Minibinder variants against phosphinothricin acetyltransferase

An arginine projects from a helix of Streptomyces phosphinothricin acetyltransferase, offering a binder both a positive charge and a long hydrocarbon stem.

Target sequence: MHEIYETAVELVPAITDDLPGIVAIQNHTAATSHARFATRPHRMEERRDWFAQFAETGPYRMLVARRGNQVLGYACSQCYRDQDAFRETVEVSIGLGEDSRGQGLGTALYRALFGLLADEPVHVALAGIALPNDVSVALHRKFGFAEIGTFNEYAVKNGQYLSSLWMQRLQSTPFPGPDRSCLLP

Starting binder sequence: MNVRKNLEYLYEKGKITEEEAEEYYEEYLEVREKTDDPEEIFRAMILFFIAHGLPFIADFADLN

Co-folded model of the target and the binder:
């Protein structure tokens, strides 16, 4: 049944044409849960500017899981802060379409993302996980993230205070990549 | 990860030639000669596919 009737799920670097699908996941998550703190839909021009940071080399990557033209999920490593001191620190994020959950895509996306990052100048990966979200916490633990602490009630959405657990992955576990001095953006 | 099925899929979709598929499979075999660590193999192959502009097929990523 599979090969005759269905296109496989492809993991690829995201291209500009994927951006509407990525944003649709982000907006749906924000509208239907507290897992994203956005209080209104993202505007496409702002998301194009945000998307421009990602490349096929370097520490800032965006991967999609796609079936045909449909984006099923994404995972990215983005600039944590625009200061030179944080140049080896990334913030990671993962989003899945509602019908794409429970199929191992989160694991596949993160395996691919951290596989790509292993030879890049990334020393720290950070993740902020809006609580409660046991599934996301378990996924990050699986990929070597340790819990650092909870920012209690630091965000406000729809009249409610929201908390995030912050988790961190240091490159020194289980590291040792090749010399990273030759990697270029 | 099932590298052969991944490459066969790409060939059937016209993304690579038969000669390219054979060449890429030989690169996989070279990785396997150097390591038995599934995560090192996965990393090497995803880096390889991305470097050639090729999709990595998630349906063939699991080893069950």
């Amino acid at each position: 049944m599979h090969e005759i009737y269905e296109t496989a799920v492809e993991l690829v670097p995201a291209i500009t044409d994927d951006l509407p699908g990525i944003v649709a996941i982000q907006n749906h998550t924000a509208a239907t849960s507290h897992a994203r703190f956005a209080t209104r839909p993202h505007r496409m021009e702002e998301r194009r500017d945000w998307f421009a940071q990602f490349a096929e080399t370097g520490p800032y990557r965006m991967l999609v899981a796609r079936r045909g033209n449909q984006v099923l999920g994404y995972a990215c490593s983005q600039c944590y802060r625009d200061q030179d001191a944080f140049r080896e620190t990334v913030e990671v994020s993962i989003g899945l379409g509602e019908d794409s959950r429970g199929q191992g895509l989160g694991t596949a996306l993160y395996r691919a993302l951290f596989g790509l990052l292993a030879d890049e100048p990334v020393h720290v990966a950070l993740a902020g996980i809006a609580l409660p979200n046991d599934v996301s916490v378990a996924l990050h633990r699986k990929f070597g993230f340790a819990e650092i602490g909870t920012f209690n009630e630091y965000a406000v959405k729809n009249g409610q205070y929201l908390s995030s657990l912050w988790m961190q992955r240091l490159q020194s576990t289980p590291f040792p990549g090749p010399d990273r001095s030759c990697l270029l953006p | 990860m099932n590298v052969r099925k991944n490459l066969e899929y790409l060939y059937e979709k016209g993304k690579i030639t038969e000669e390219e598929a054979e060449e890429y499979y030989e690169e996989y075999l070279e990785v396997r000669e150097k390591t038995d660590d599934p995560e090192e193999i996965f990393r090497a192959m995803i880096l390889f596919f991305i470097a050639h502009g090729l999709p990595f097929i998630a349906d063939f990523a699991d080893l069950n």

All structures and binding outcomes here are computed predictions, not measurements. That arginine, Arg111, lies on the target helix that meets the binder's third helix, while the binder's final loop runs along target Ala8 to Leu11. Every edit is made in the binder.

What happens to complex formation with proline 55 to asparagine, phenylalanine 56 to alanine and alanine 58 to phenylalanine? It is predicted to be disfavoured. The original residues cover target Val9, Glu10 and Leu11, with backbone hydrogen bonds from positions 56 and 58. The variant cannot be placed reliably, so no single edit can be blamed. The starting design stays.

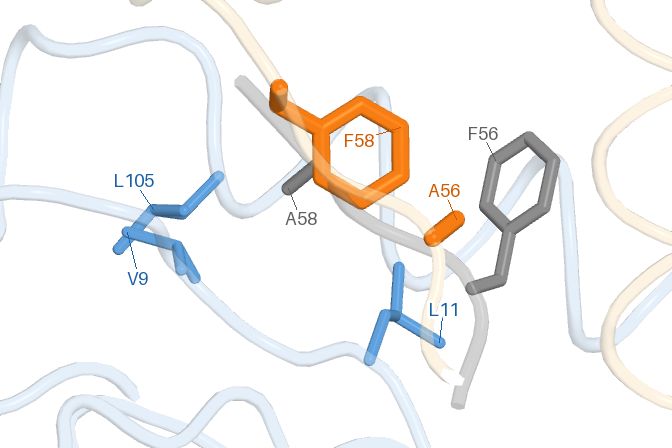
Alanine 58 to phenylalanine and phenylalanine 56 to alanine near target Val9, Leu11 and Leu105, with old side chains gray, new ones orange and target residues blue. Each close-up shows one of several predicted models, with close polar atoms joined by dashes; the description keeps to bonds found in a majority of the models.

Does the isoleucine 46 to leucine variant bind more tightly than the starting design? Yes, it is predicted to. On the third helix, isoleucine rests against target Ala112, whereas leucine also reaches Gly115 and Leu116. Branching farther from the backbone probably suits this shallow surface. The edit is carried forward.

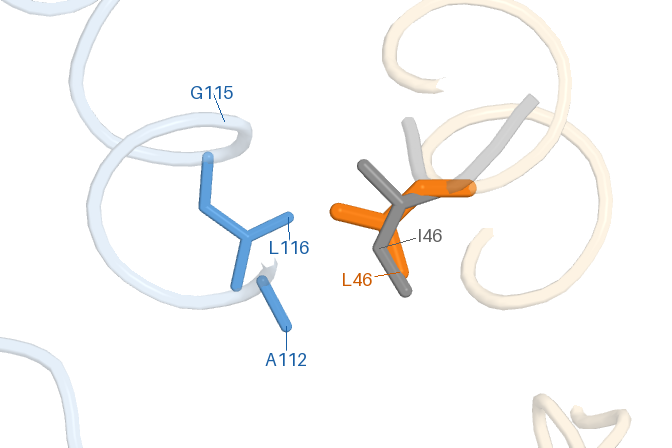
Isoleucine 46 to leucine, with target Ala112, Gly115 and Leu116.

Is leucine 47 to arginine likely to harm binding? No, it is predicted to be neutral. This third-helix leucine only grazes target Leu116 and Asp119. Arginine forms a salt bridge with Asp119 and a hydrogen bond to the Gly115 backbone, perhaps just repaying the cost of shedding water. Leucine stays.

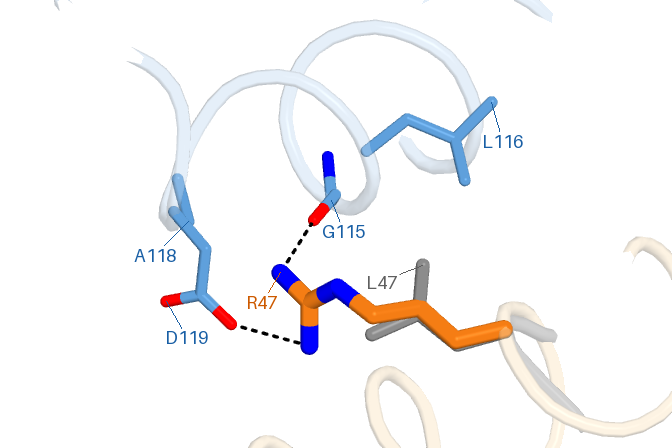
Leucine 47 to arginine, with target Gly115, Leu116 and Asp119.

Does binding survive lysine 15 to arginine, glutamate 27 to phenylalanine and phenylalanine 56 to valine intact? Yes, and it is predicted to improve greatly. Binder loop residue Arg15 forms a salt bridge with target Glu10, which lysine hardly reaches. Valine keeps the backbone bond and packing with target Leu11, and position 27, on the second helix, makes no lasting contact either way. The salt bridge may help, but no edit is isolated. All three are carried forward.

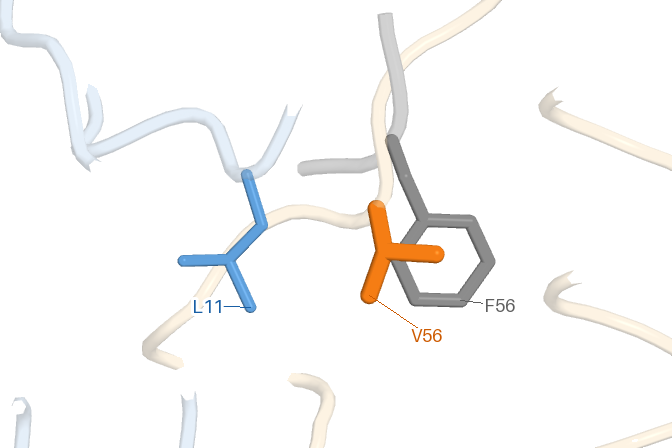
Phenylalanine 56 to valine, with target Leu11.

How does complex formation respond to glutamate 12 to isoleucine, leucine 46 to isoleucine and alanine 58 to arginine? It is predicted to be strongly disfavoured. Position 12 still touches target Tyr5, but position 46 loses target Gly115, undoing an earlier gain. Arginine bonds to the backbone of target Gln103 and gives up alanine's packing on Leu11. Both losses may contribute, and the variant is dropped.

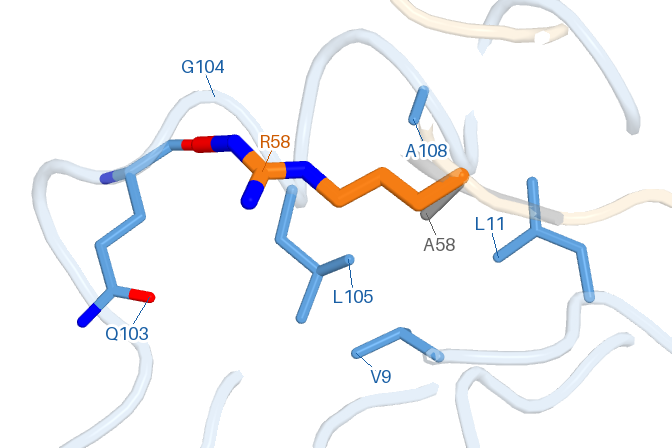
Alanine 58 to arginine, with target Val9, Leu11 and Gln103.

With glutamate 39 to isoleucine, proline 55 to valine and aspartate 62 to glutamate, does the variant bind more tightly than the best design so far? No, far less tightly, by prediction. Binder Glu39 and Asp62 form salt bridges with target Arg111, and the proline lies against target Glu10 and Val12. The variant has no dependable modelled placement, leaving the cause open, and is set aside.

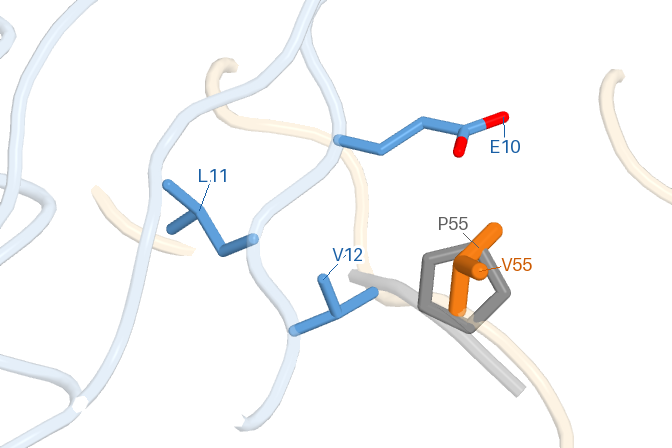
Proline 55 to valine, with target Glu10, Leu11 and Val12.

Are glutamate 12 to leucine, isoleucine 57 to histidine and aspartate 62 to threonine likely to harm binding? Yes, harm is predicted. Leucine keeps the contact with target Tyr5, but histidine loses isoleucine's packing on target Ala8 and Glu10, and neutral threonine cannot keep the salt bridge to Arg111. Either loop edit could be responsible. None is kept.

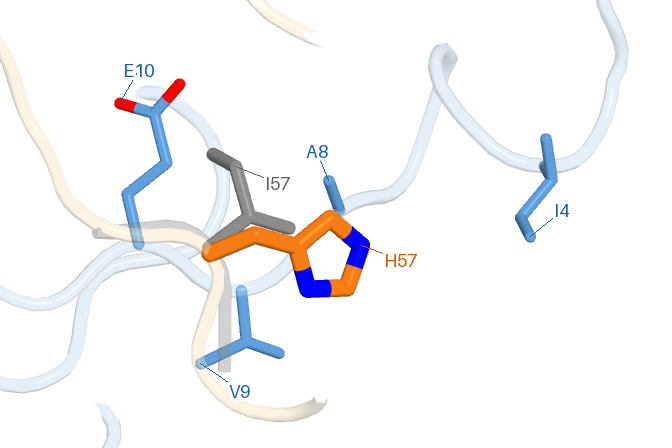
Isoleucine 57 to histidine, with target Ala8, Val9 and Glu10.

Does binding survive proline 55 to leucine intact? No, it is predicted to weaken sharply. Proline sits against target Glu10 and Val12, while the leucine variant finds no convincing position. Proline's ring restricts the backbone and may shape the loop for pairing with the target strand. Proline stays.

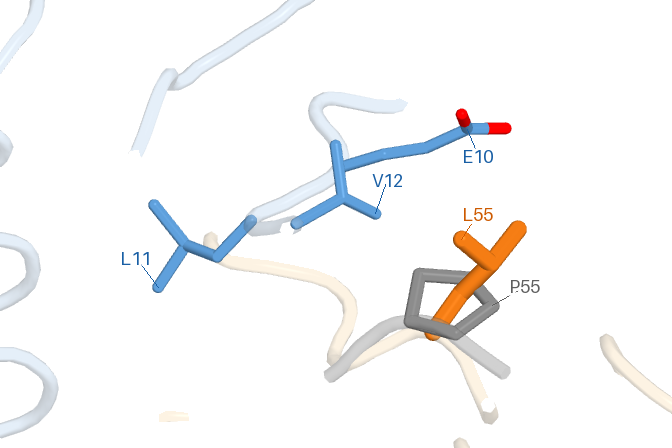
Proline 55 to leucine, with target Glu10, Leu11 and Val12.

What does leucine 47 to arginine do to complex formation in the best design so far, which now includes Arg15, Phe27 and Val56? It is predicted to leave it essentially unaffected. Arginine again replaces glancing contacts with a salt bridge to target Asp119, suggesting that this pairing adds little. The edit is not kept.

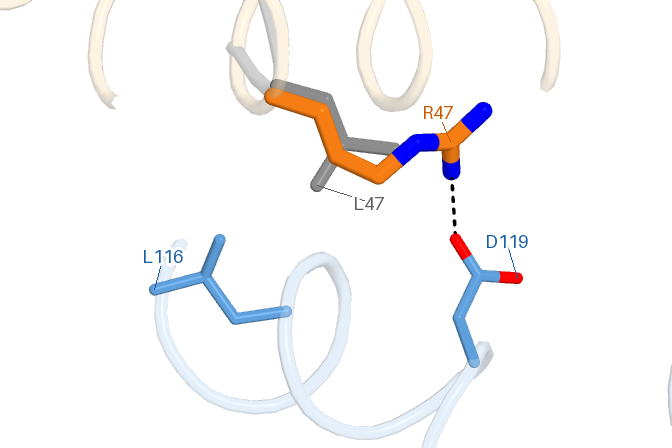
Leucine 47 to arginine, with target Leu116 and Asp119.

Does the tyrosine 9 to isoleucine variant bind more tightly than the best design so far? No, it is modelled as binding less tightly. This first-helix tyrosine touches target Ala8 and hydrogen bonds to its backbone. Isoleucine, lacking the hydroxyl, meets target Ile4 instead, and the binder shifts. New contacts elsewhere apparently do not compensate, so tyrosine stays.

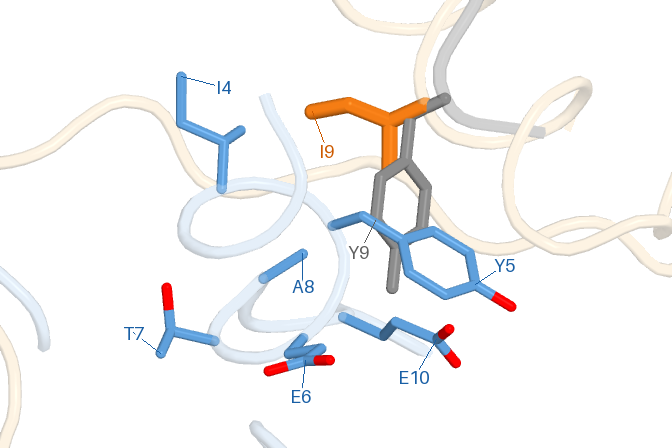
Tyrosine 9 to isoleucine, with target Ile4 and Ala8.

Is proline 55 to tyrosine likely to harm binding? Yes, severe harm is predicted. Tyrosine still covers target Glu10 and Val12, so local contacts do not explain the result. Elsewhere, binder Arg15 loses its salt bridge and Lys13 leaves target Tyr5, consistent with proline helping to set the interface geometry. The edit is dropped.

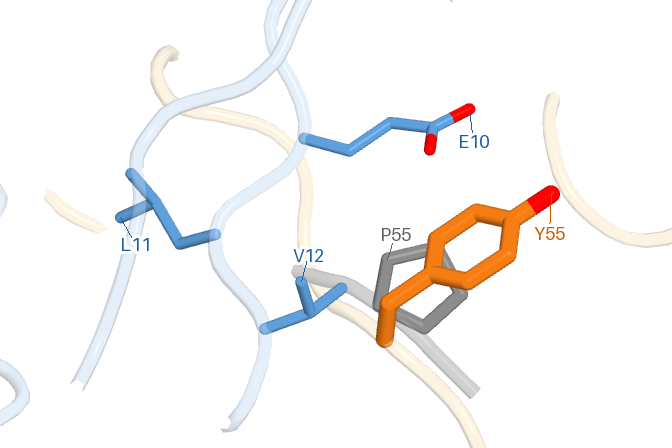
Proline 55 to tyrosine, with target Glu10, Leu11 and Val12.

Does binding survive phenylalanine 42 to glutamate intact? No, it is expected to weaken greatly. From the third helix, the ring spans target Arg111 and Ala112. Glutamate touches only Arg111 and forms no salt bridge, suggesting that this spot needs nonpolar coverage more than an opposite charge. Phenylalanine stays.

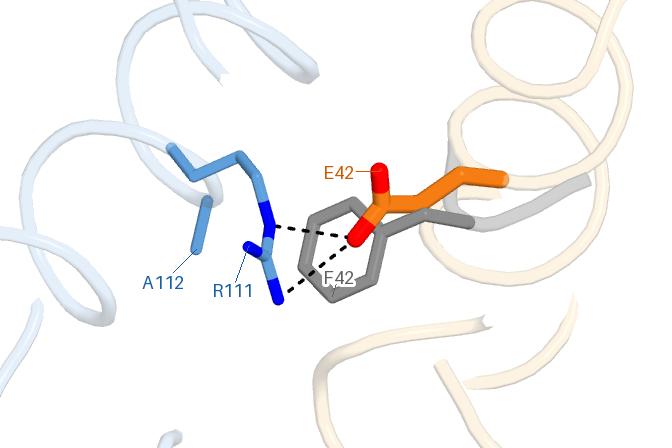
Phenylalanine 42 to glutamate, with target Arg111 and Ala112.

How does lysine 13 to tryptophan affect complex formation? It is predicted to disfavour it. This first-helix lysine touches target Tyr5 and hydrogen bonds to its backbone. Tryptophan covers Tyr5 and Glu6 without that bond, and binder Tyr9 loses its bond to target Ala8. Bulk seems a poor substitute for these polar links, and lysine stays.

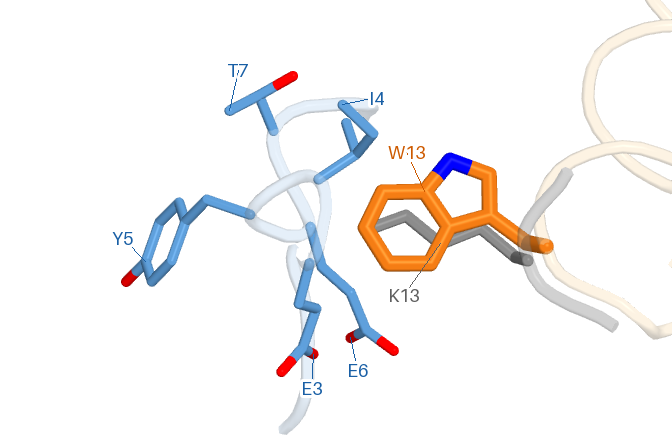
Lysine 13 to tryptophan, with target Tyr5 and Glu6.

Does the phenylalanine 42 to glutamine variant bind more tightly than the best design so far? No, predicted binding is far weaker. Like glutamate, glutamine retains target Arg111 and loses Ala112. Because it is neutral, charge alone is unlikely to explain both results. It is not kept.

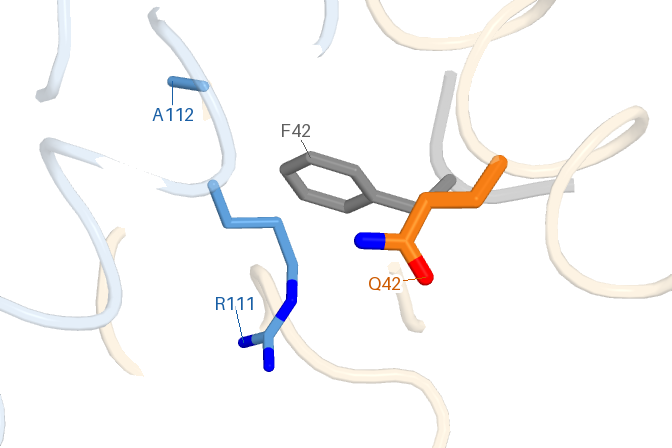
Phenylalanine 42 to glutamine, with target Arg111 and Ala112.

Is alanine 61 to aspartate likely to harm binding? No, the predicted effect is neutral. This loop alanine has a backbone hydrogen bond with target Arg111, whereas aspartate makes no persistent contact. The bond appears dispensable, but with nothing gained, alanine stays.

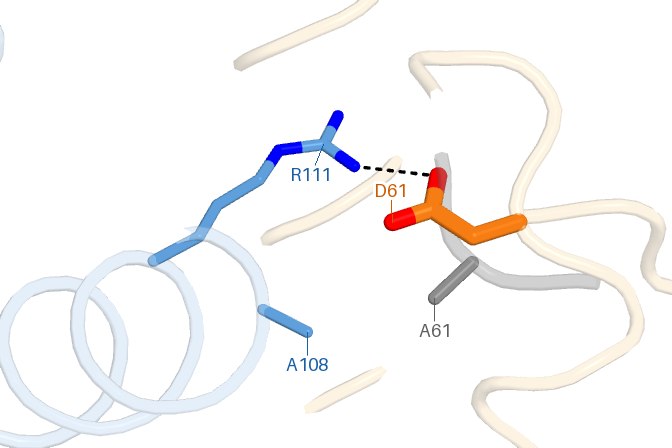
Alanine 61 to aspartate, with target Ala108 and Arg111.

Does binding survive glutamate 8 to arginine, arginine 15 to alanine and phenylalanine 42 to leucine intact? No, a large loss is predicted. Position 8 has no stable target contact in either form. Alanine removes the salt bridge to target Glu10, and leucine, though nonpolar, touches target Arg111 without reaching Ala112. These effects cannot be separated, and the variant is dropped.

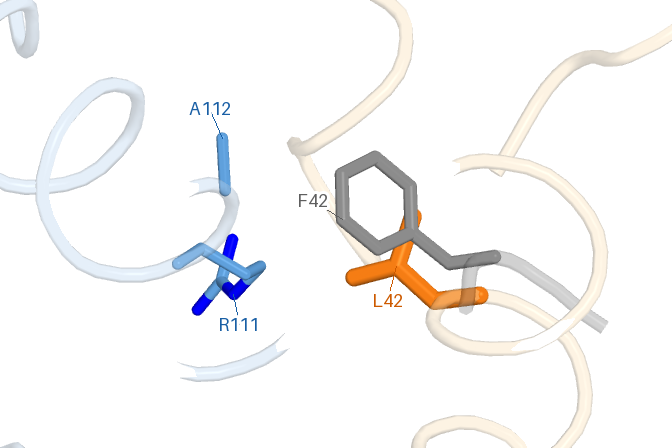
Phenylalanine 42 to leucine, with target Arg111 and Ala112.

What happens to complex formation with isoleucine 50 to phenylalanine? It is predicted to be favoured. This third-helix isoleucine touches target Pro13 and Leu116. Phenylalanine keeps both and adds target Leu11, Val12 and Leu63, probably filling the nonpolar space between strands and helix more completely. The edit is carried forward.

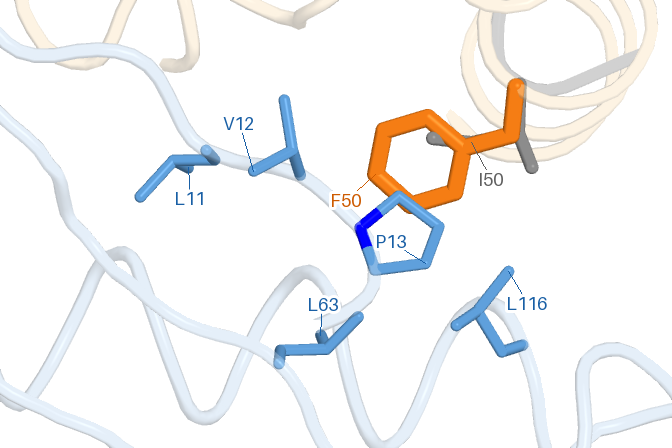
Isoleucine 50 to phenylalanine, with target Leu11, Val12, Pro13, Leu63 and Leu116.

The best design overall carries Arg15, Phe27, Leu46, Phe50 and Val56. Its interface is modelled with confidence, and it is predicted to bind far better than the start.

Final binder sequence: MNVRKNLEYLYEKGRITEEEAEEYYEFYLEVREKTDDPEEIFRAMLLFFFAHGLPVIADFADLN

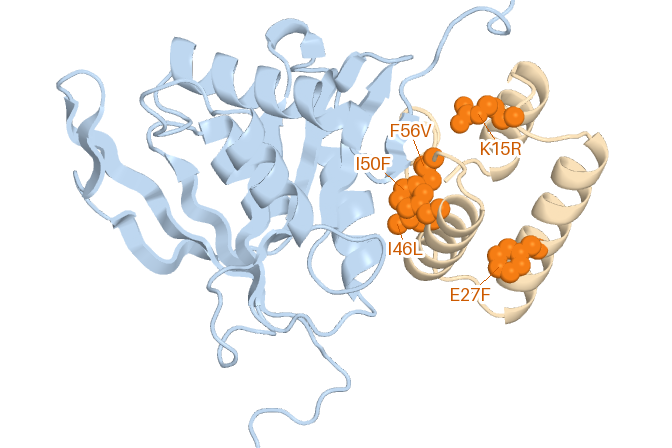
The final complex, with the target pale blue, the binder pale orange and side chains that differ from the start as orange spheres.

Against this target, the predictions favour a helix with well-fitted nonpolar side chains: an aromatic ring at binder position 42 across target Arg111 and Ala112, leucine at 46 over Ala112, Gly115 and Leu116, and phenylalanine at 50 reaching the strands. They also favour a loop with proline at 55 and compact residues such as Val56 and Ala58, whose backbones pair with target Leu11 and Val9. Around this core, binder Tyr9 bonds to the backbone of target Ala8, while binder Arg15 and Glu39 complement the charges of target Glu10 and Arg111, although neither salt bridge is tested alone.

The predictions argue against replacing binder Pro55, putting a polar side chain at 42, or trading the hydrogen-bonding residues at 9 and 13 for greasier ones. Added charges at 47 and 61 bring no predicted gain, even beside an oppositely charged target residue.